User: The target is an ABM domain-containing protein from Actinomycetes: MSTERHIAIAQYRVKAGGEEKFKDVLRQHSATLRALGLITERPVEVFLGTERKLEGPFFVEIFEWAGGEEAVGLAHTHPQVTALWETIGELCEPRGGKPMFEFVGVAPLSLS
The starting nanobody is: EVQLVESGGGLVQAGGSLRLSCVASGIDFSPLIMAWYRQPPGNERDWVATIMRRSIKYADSVKGRFTVSRDNAKNTLYLQMNSLEPEDTATYYCWDQLRDIWGQGTLVTVSS

In silico complex, binder last:
Amino acid sequence: MSTERHIAIAQYRVKAGGEEKFKDVLRQHSATLRALGLITERPVEVFLGTERKLEGPFFVEIFEWAGGEEAVGLAHTHPQVTALWETIGELCEPRGGKPMFEFVGVAPLSLS
Amino acid sequence: EVQLVESGGGLVQAGGSLRLSCVASGIDFSPLIMAWYRQPPGNERDWVATIMRRSIKYADSVKGRFTVSRDNAKNTLYLQMNSLEPEDTATYYCWDQLRDIWGQGTLVTVSS
């Protein structure tokens, strides 16, 4: 049975010194996705984190696409969203062979 | 469903060139963020390059030797690899970052 992975775990490798600008852009990102109906009512969560053996600011954003692949496709073509992703990319950097940012698809798993 | 298929791998002598293709199939393909990764034999996948609407970023190890381009009319992502070295030997994968979709990979072997 296939598991739909509509929750995105976005990982951002932010350039040192760009943290305040990045946080401002990330507020715009979640607000824009919500205003366009591209994410569900699931609360958007944001974390400051670390990566083993890699130095530099590391942020995680967790949100849920409304409608999965359809919402992802719409986001890809929407000028407001793509402009935000370009700005995010300029504030981020590749690190330790990993990309400047990446979205990992996940689904809740019941362990009861 | 979007499916990614890489091709163009093969055996090449050091100093040579290869051009890899990643063809997307599906009704609703419009990716703005695509990436190339490679997996050397016995190792984990390493990031090679990411292409966005206005920008392209490369891993330090391939800068100046590899070039990413995209032909939207053909739904194809390209990786031009020049000045190949034995350490470039790997299976190369394309990745639709936001849909979290990988191709099957194409093997590149660079002989000394």
């Amino acid at each position: 049975m296939s598991t739909e992975r509509h929750i995105a775990i976005a990982q951002y490798r932010v350039k040192a010194g760009g943290e305040e600008k990045f946080k401002d852009v990330l507020r715009q990102h979640s607000a824009t996705l919500r205003a366009l109906g591209l994410i569900t009512e699931r609360p958007v969560e944001v974390f400051l984190g670390t990566e083993r053996k890699l130095e530099g600011p590391f942020f995680v954003e967790i949100f849920e696409w409304a409608g999965g692949e359809e919402a992802v496709g719409l986001a890809h073509t929407h000028p407001q969203v793509t402009a935000l992703w370009e700005t995010i990319g300029e504030l981020c950097e590749p690190r330790g062979g990993k990309p400047m940012f990446e979205f990992v698809g996940v689904a809740p798993l019941s362990l009861s | 469903e979007v499916q990614l298929v890489e091709s163009g791998g093969g055996l090449v002598q050091a100093g040579g060139s290869l051009r890899l293709s990643c063809v997307a199939s599906g009704i609703d393909f419009s990716p703005l963020i695509m990436a190339w990764y490679r997996q050397p034999p016995g190792n984990e996948r390493d990031w090679v390059a990411t292409i966005m609407r206005r920008s392209i970023k490369y891993a330090d190890s391939v800068k100046g030797r590899f070039t990413v381009s995209r032909d939207n009319a053909k739904n194809t992502l390209y990786l031009q690899m020049n000045s190949l070295e034995p350490e470039d030997t790997a299976t190369y994968y394309c990745w639709d970052q936001l849909r979290d979709i990988w191709g099957q990979g194409t093997l590149v072997t660079v002989s000394s």
Where do they meet?

Reply: The nanobody covers a helical stretch of the target carrying H76, W85 and E86, along with strand residues F101 and F103 and the loop before them. Its CDR2 gathers around the target's E86, while CDR1 and CDR3 reach H76 and the aromatic rings. Numbering is sequential along each chain, with no antibody scheme. All structures and binding outcomes here are predicted, not measured.

User: What do S55R and L98M do together in the nanobody?

Reply: The modelled interaction gets weaker. Originally, S55 in CDR2 hydrogen-bonds to the target's E86, and L98 in CDR3 rests against its H76, W85 and F103. The variant has no reliable pose, and either swap could be responsible.

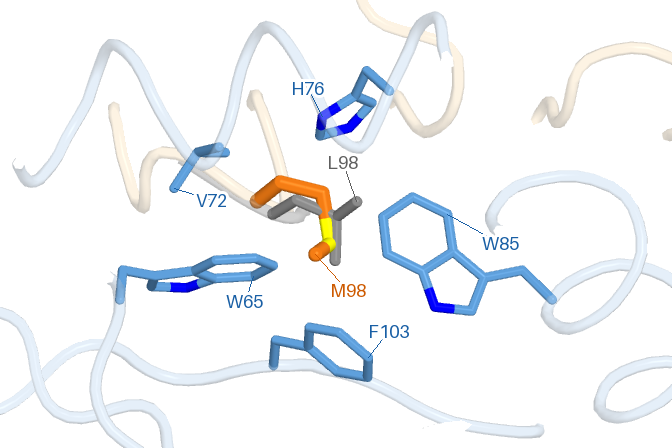
L98M near target W65, V72, H76, W85 and F103, with the old side chain gray, the new one orange and target residues blue. Dashes in these pictures mark polar contacts in a single prediction; the description keeps to bonds found in a majority of the models.

User: And S55R alone?

Reply: This also weakens the modelled interaction and leaves the pose uncertain. Arginine could in principle pair with the target's E86, but it may be too long for the space serine occupies. The starting design remains the baseline, the best so far and the one each variant builds on.

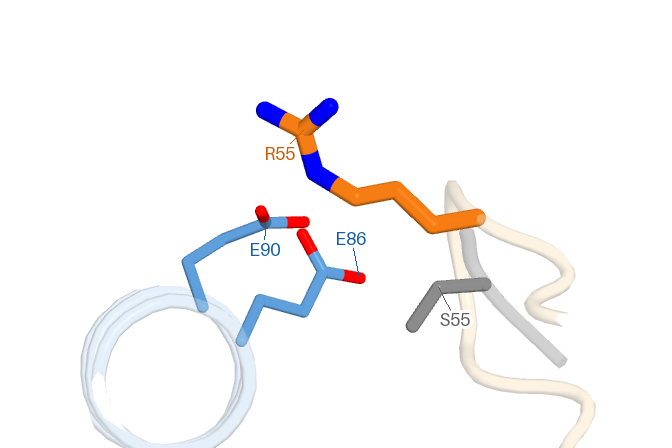
S55R beside target E86 and E90.

User: What about P31N in CDR1?

Reply: The modelled interaction gets stronger, so N31 joins the baseline. Proline only grazes the target's H76, asparagine grazes H76 and T77, and the binder's L32 loses contact with target T82. These contacts hardly explain the gain, though removing proline may let the loop settle differently.

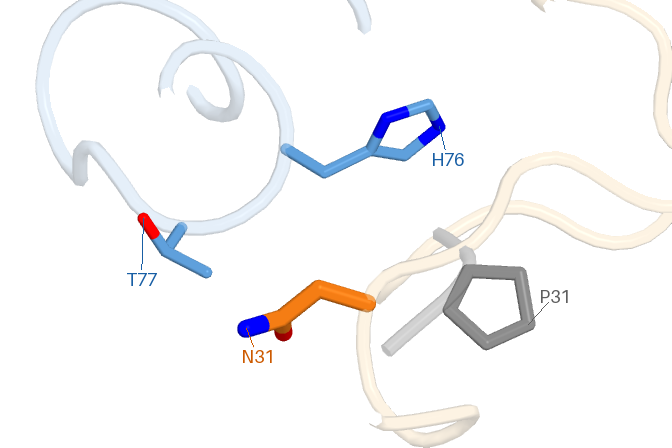
P31N near target H76 and T77, with the old binder laid onto the new pose.

User: How does L98D fare?

Reply: The modelled interaction becomes much weaker. Leucine lies against the target's H76, W85 and F103, whereas aspartate yields no dependable pose. Burying a short, charged side chain among those rings is probably costly.

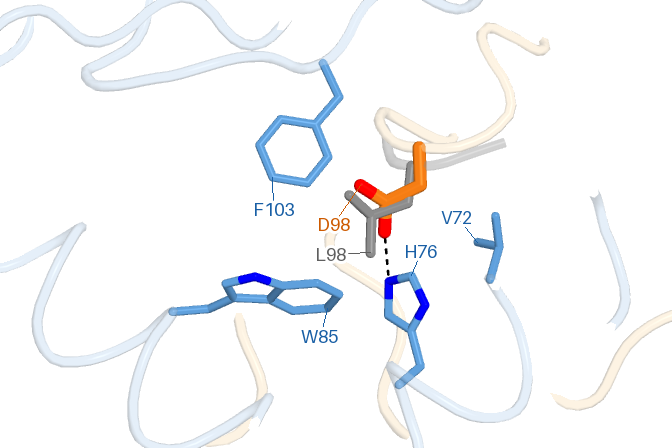
L98D with target V72, H76, W85 and F103.

User: What happens with R54Y in CDR2?

Reply: The modelled interaction stays about the same, and the baseline keeps R54. Both residues lean on the target's E86 and hydrogen-bond to it through their backbone, which may make the side chain secondary. Backbone hydrogen bonds also appear from binder I33 to target H76 and binder W47 to target G97, without evident benefit.

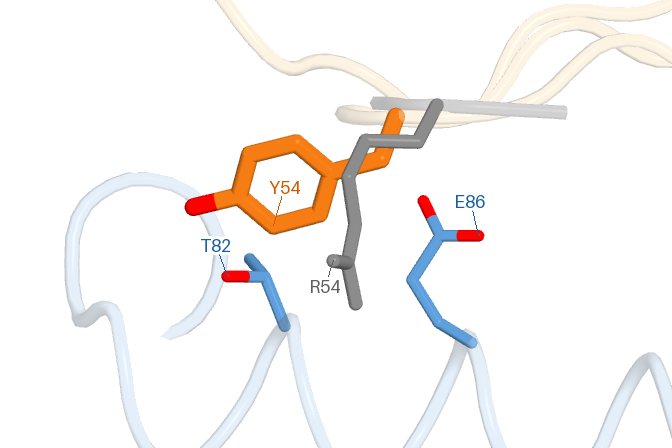
R54Y near target T82 and E86.

User: And next door, R53I?

Reply: There is little change in the modelled interaction, so R53 stays. Isoleucine preserves the backbone hydrogen bond to the target's E86 and adds contact with its T82. Arginine's charge seems dispensable in this baseline.

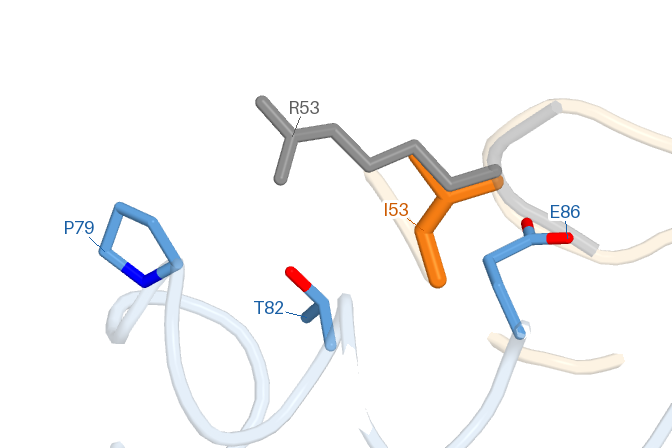
R53I with target P79, T82 and E86.

User: What does S55Y do?

Reply: It makes the modelled interaction weaker. Serine's hydrogen bond to the target's E86 gives way to an unresolved pose. Tyrosine has a hydroxyl too, but on a bulky ring, so size is a plausible problem, as with arginine.

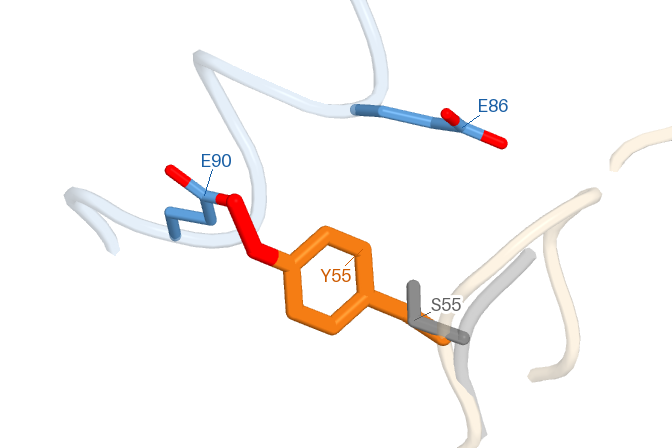
S55Y beside target E86 and E90.

User: Suppose S55Y comes with R99D in CDR3?

Reply: Then the modelled interaction gets much weaker, with no trustworthy pose. Besides S55's bond to the target's E86, the pair removes R99's salt bridge to target E69 and hydrogen bond to target H76. The drop exceeds that of S55Y alone, perhaps because aspartate repels E69.

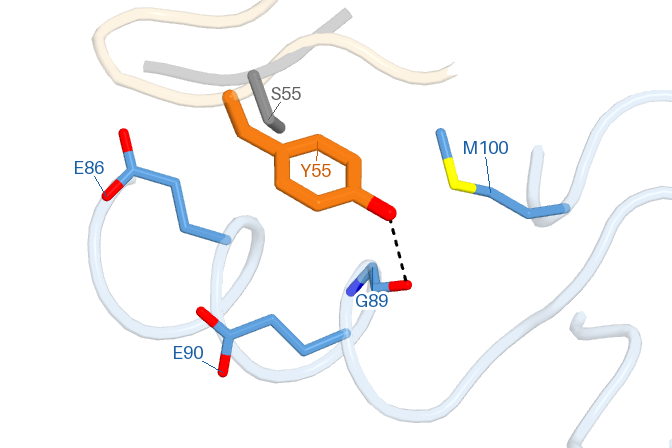
S55Y with target E86, G89, E90 and M100.

User: How about Q97L, also in CDR3?

Reply: The modelled interaction is essentially unchanged, and Q97 stays. Glutamine hydrogen-bonds to the backbone of the target's F101 and touches its E102, while leucine simply packs against both. New hydrogen bonds from binder Y37 to target E102 and between the backbones of binder W47 and target G97 may offset the loss.

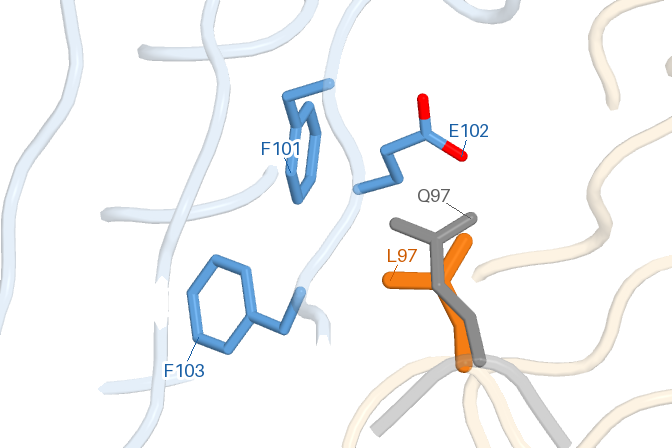
Q97L near target F101, E102 and F103.

User: What comes of N31H with S55K?

Reply: A much weaker modelled interaction, without a credible pose. In the baseline, N31 brushes the target's H76 and T77, and S55 bonds to its E86. Lysine fits the pattern of large residues faring poorly at 55, but histidine's share cannot be separated out.

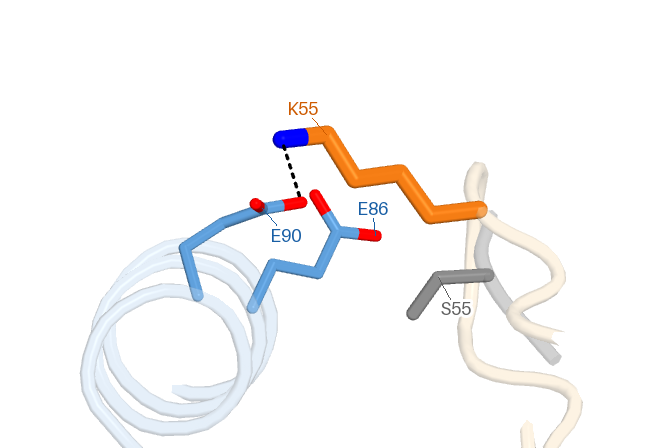
S55K beside target E86 and E90.

User: And M52V in CDR2 with L98M?

Reply: The modelled interaction gets much stronger, and both swaps enter the baseline. V52 keeps methionine's contacts with the target's E86 and F101 and trades its M100 for W85. M98 retains leucine's partners and also reaches target W65 and V72.

Elsewhere, binder N31 meets target T82, and binder R53 exchanges its backbone bond to target E86 for a bond to the backbone of P79 and contact with A83. Binder Q97 lets go of target F101 and E102. A compact valine and a flexible methionine may fit the hydrophobic surface more closely, but neither swap can be credited alone.

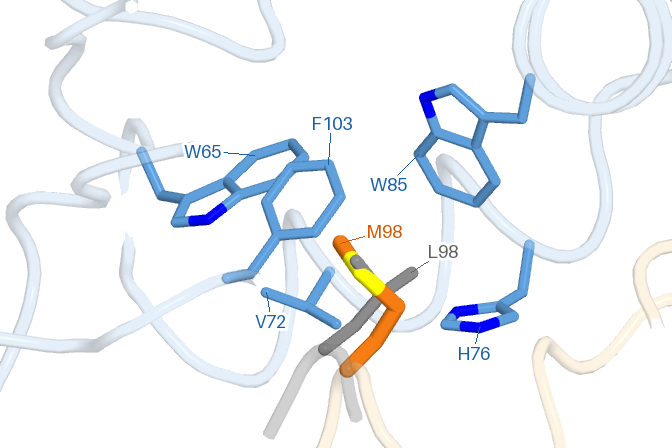
L98M with target W65, V72, H76, W85 and F103.

User: What is the effect of R99F?

Reply: It strengthens the modelled interaction, and F99 is carried forward. The salt bridge to the target's E69 disappears and phenylalanine makes no lasting target contact, so the benefit is probably indirect. Binder Q97 now hydrogen-bonds to target H76, and binder S55 presses against target E86. Binder M98 gains target G73 while leaving W65 and W85, and binder N31 loses target T82.

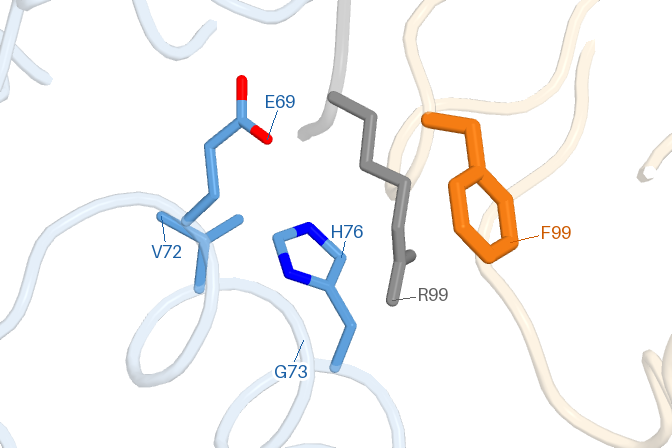
R99F near target E69, V72, G73 and H76.

User: What about D28H in CDR1 with Q97E?

Reply: Together they weaken the modelled interaction. Neither residue at 28 steadily touches the target, and E97 keeps the hydrogen bond to target H76 while packing against F103 instead. Binder R54 gains a salt bridge to target E86, but binder R53, S55 and M98 lose contacts with target P79, E86 and T77, respectively. Which swap is responsible is unclear.

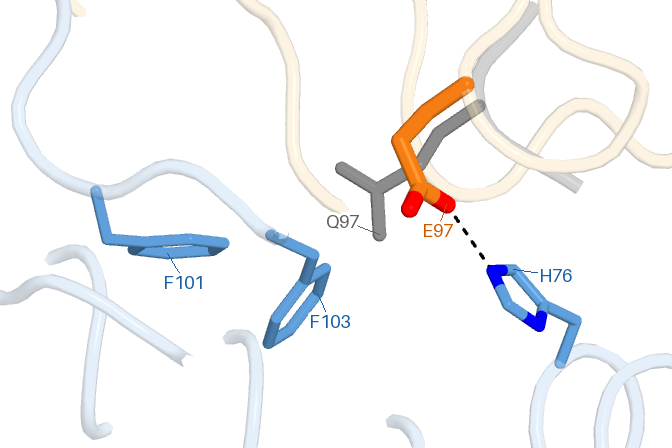
Q97E with target H76, F101 and F103.

User: How do V52L and R53G fare?

Reply: The modelled interaction comes out weaker. L52 still meets the target's E86 and F101 but loses W85. Glycine gives up arginine's salt bridge to target E86, bond to P79's backbone and packing on T82 and A83. Binder R54 and S55 also lose their backbone bonds to E86, though binder L32 regains target T82. CDR2 appears to loosen, whether from leucine's bulk, glycine's flexibility or both.

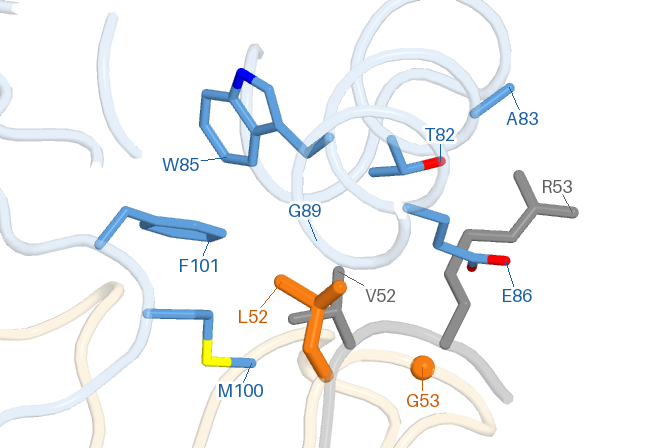
V52L and R53G with target T82, A83, W85, E86 and F101.

User: And Q97E by itself?

Reply: The modelled interaction holds about level, so Q97 remains. Glutamate, like glutamine, touches and hydrogen-bonds to the target's H76, and it adds contact with F103. This suggests that the earlier drop comes from D28H or from the combination.

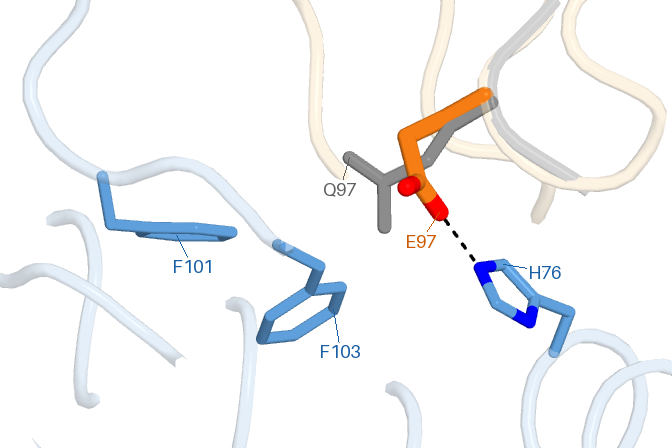
Q97E near target H76, F101 and F103.

User: What do Q97G and F99M do?

Reply: With these the modelled interaction gets weaker. G97 loses the hydrogen bond and packing with the target's H76, while M99 only skims target G73 and H76. Binder M98 shifts from target G73 and T77 to V72. New contacts from binder N31 to target T82 and from binder I33's backbone to H76 apparently fail to compensate. Losing glutamine is a plausible cause, but it is not isolated.

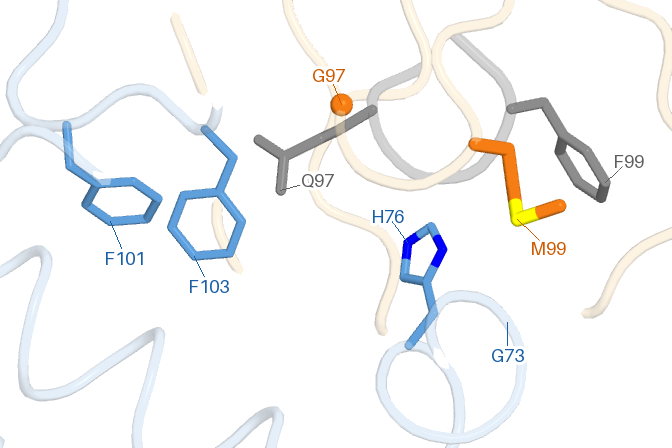
Q97G and F99M with target G73, H76, F101 and F103.

User: Which design is best overall?

Reply: The one carrying P31N, M52V, L98M and R99F, whose modelled interaction is much stronger than the starting design's and whose interface is confidently predicted: EVQLVESGGGLVQAGGSLRLSCVASGIDFSNLIMAWYRQPPGNERDWVATIVRRSIKYADSVKGRFTVSRDNAKNTLYLQMNSLEPEDTATYYCWDQMFDIWGQGTLVTVSS

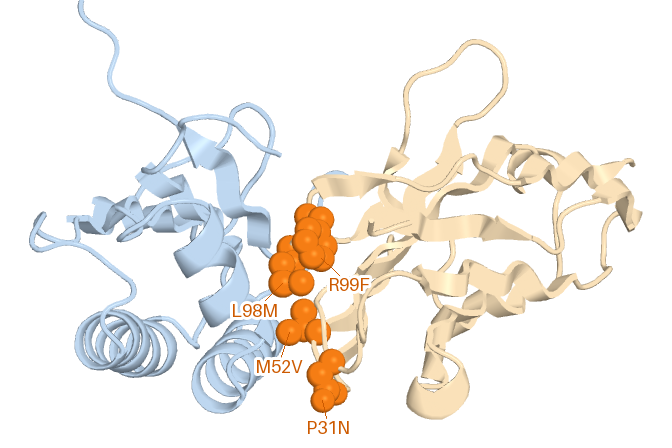
The whole final complex, with the target pale blue, the binder pale orange and the side chains that differ from the start as orange spheres.

User: So what does this target want from a binder?

Reply: The predictions favor hydrophobic cover for the target's W85 and F101, supplied by binder I33 and V52, with binder W47, T50 and K57 lining the target loop from P94 to M100. Target E86 anchors CDR2 through backbone bonds from binder positions 54 and 55 and a salt bridge from R53. Position 55 does best as a small serine, while 53 and 54 tolerate isoleucine and tyrosine in an earlier baseline.

Around target H76, the predictions favor a hydrogen-bonding glutamine or glutamate at binder 97 and a nonpolar residue at 98, best seen as methionine paired with V52. They also prefer asparagine to proline at 31 and phenylalanine to arginine at 99, though neither makes a firm contact. They argue against large side chains at 55, aspartate at 98 and probably 99, and, less certainly, histidine at 28 and glycine at 53 or 97.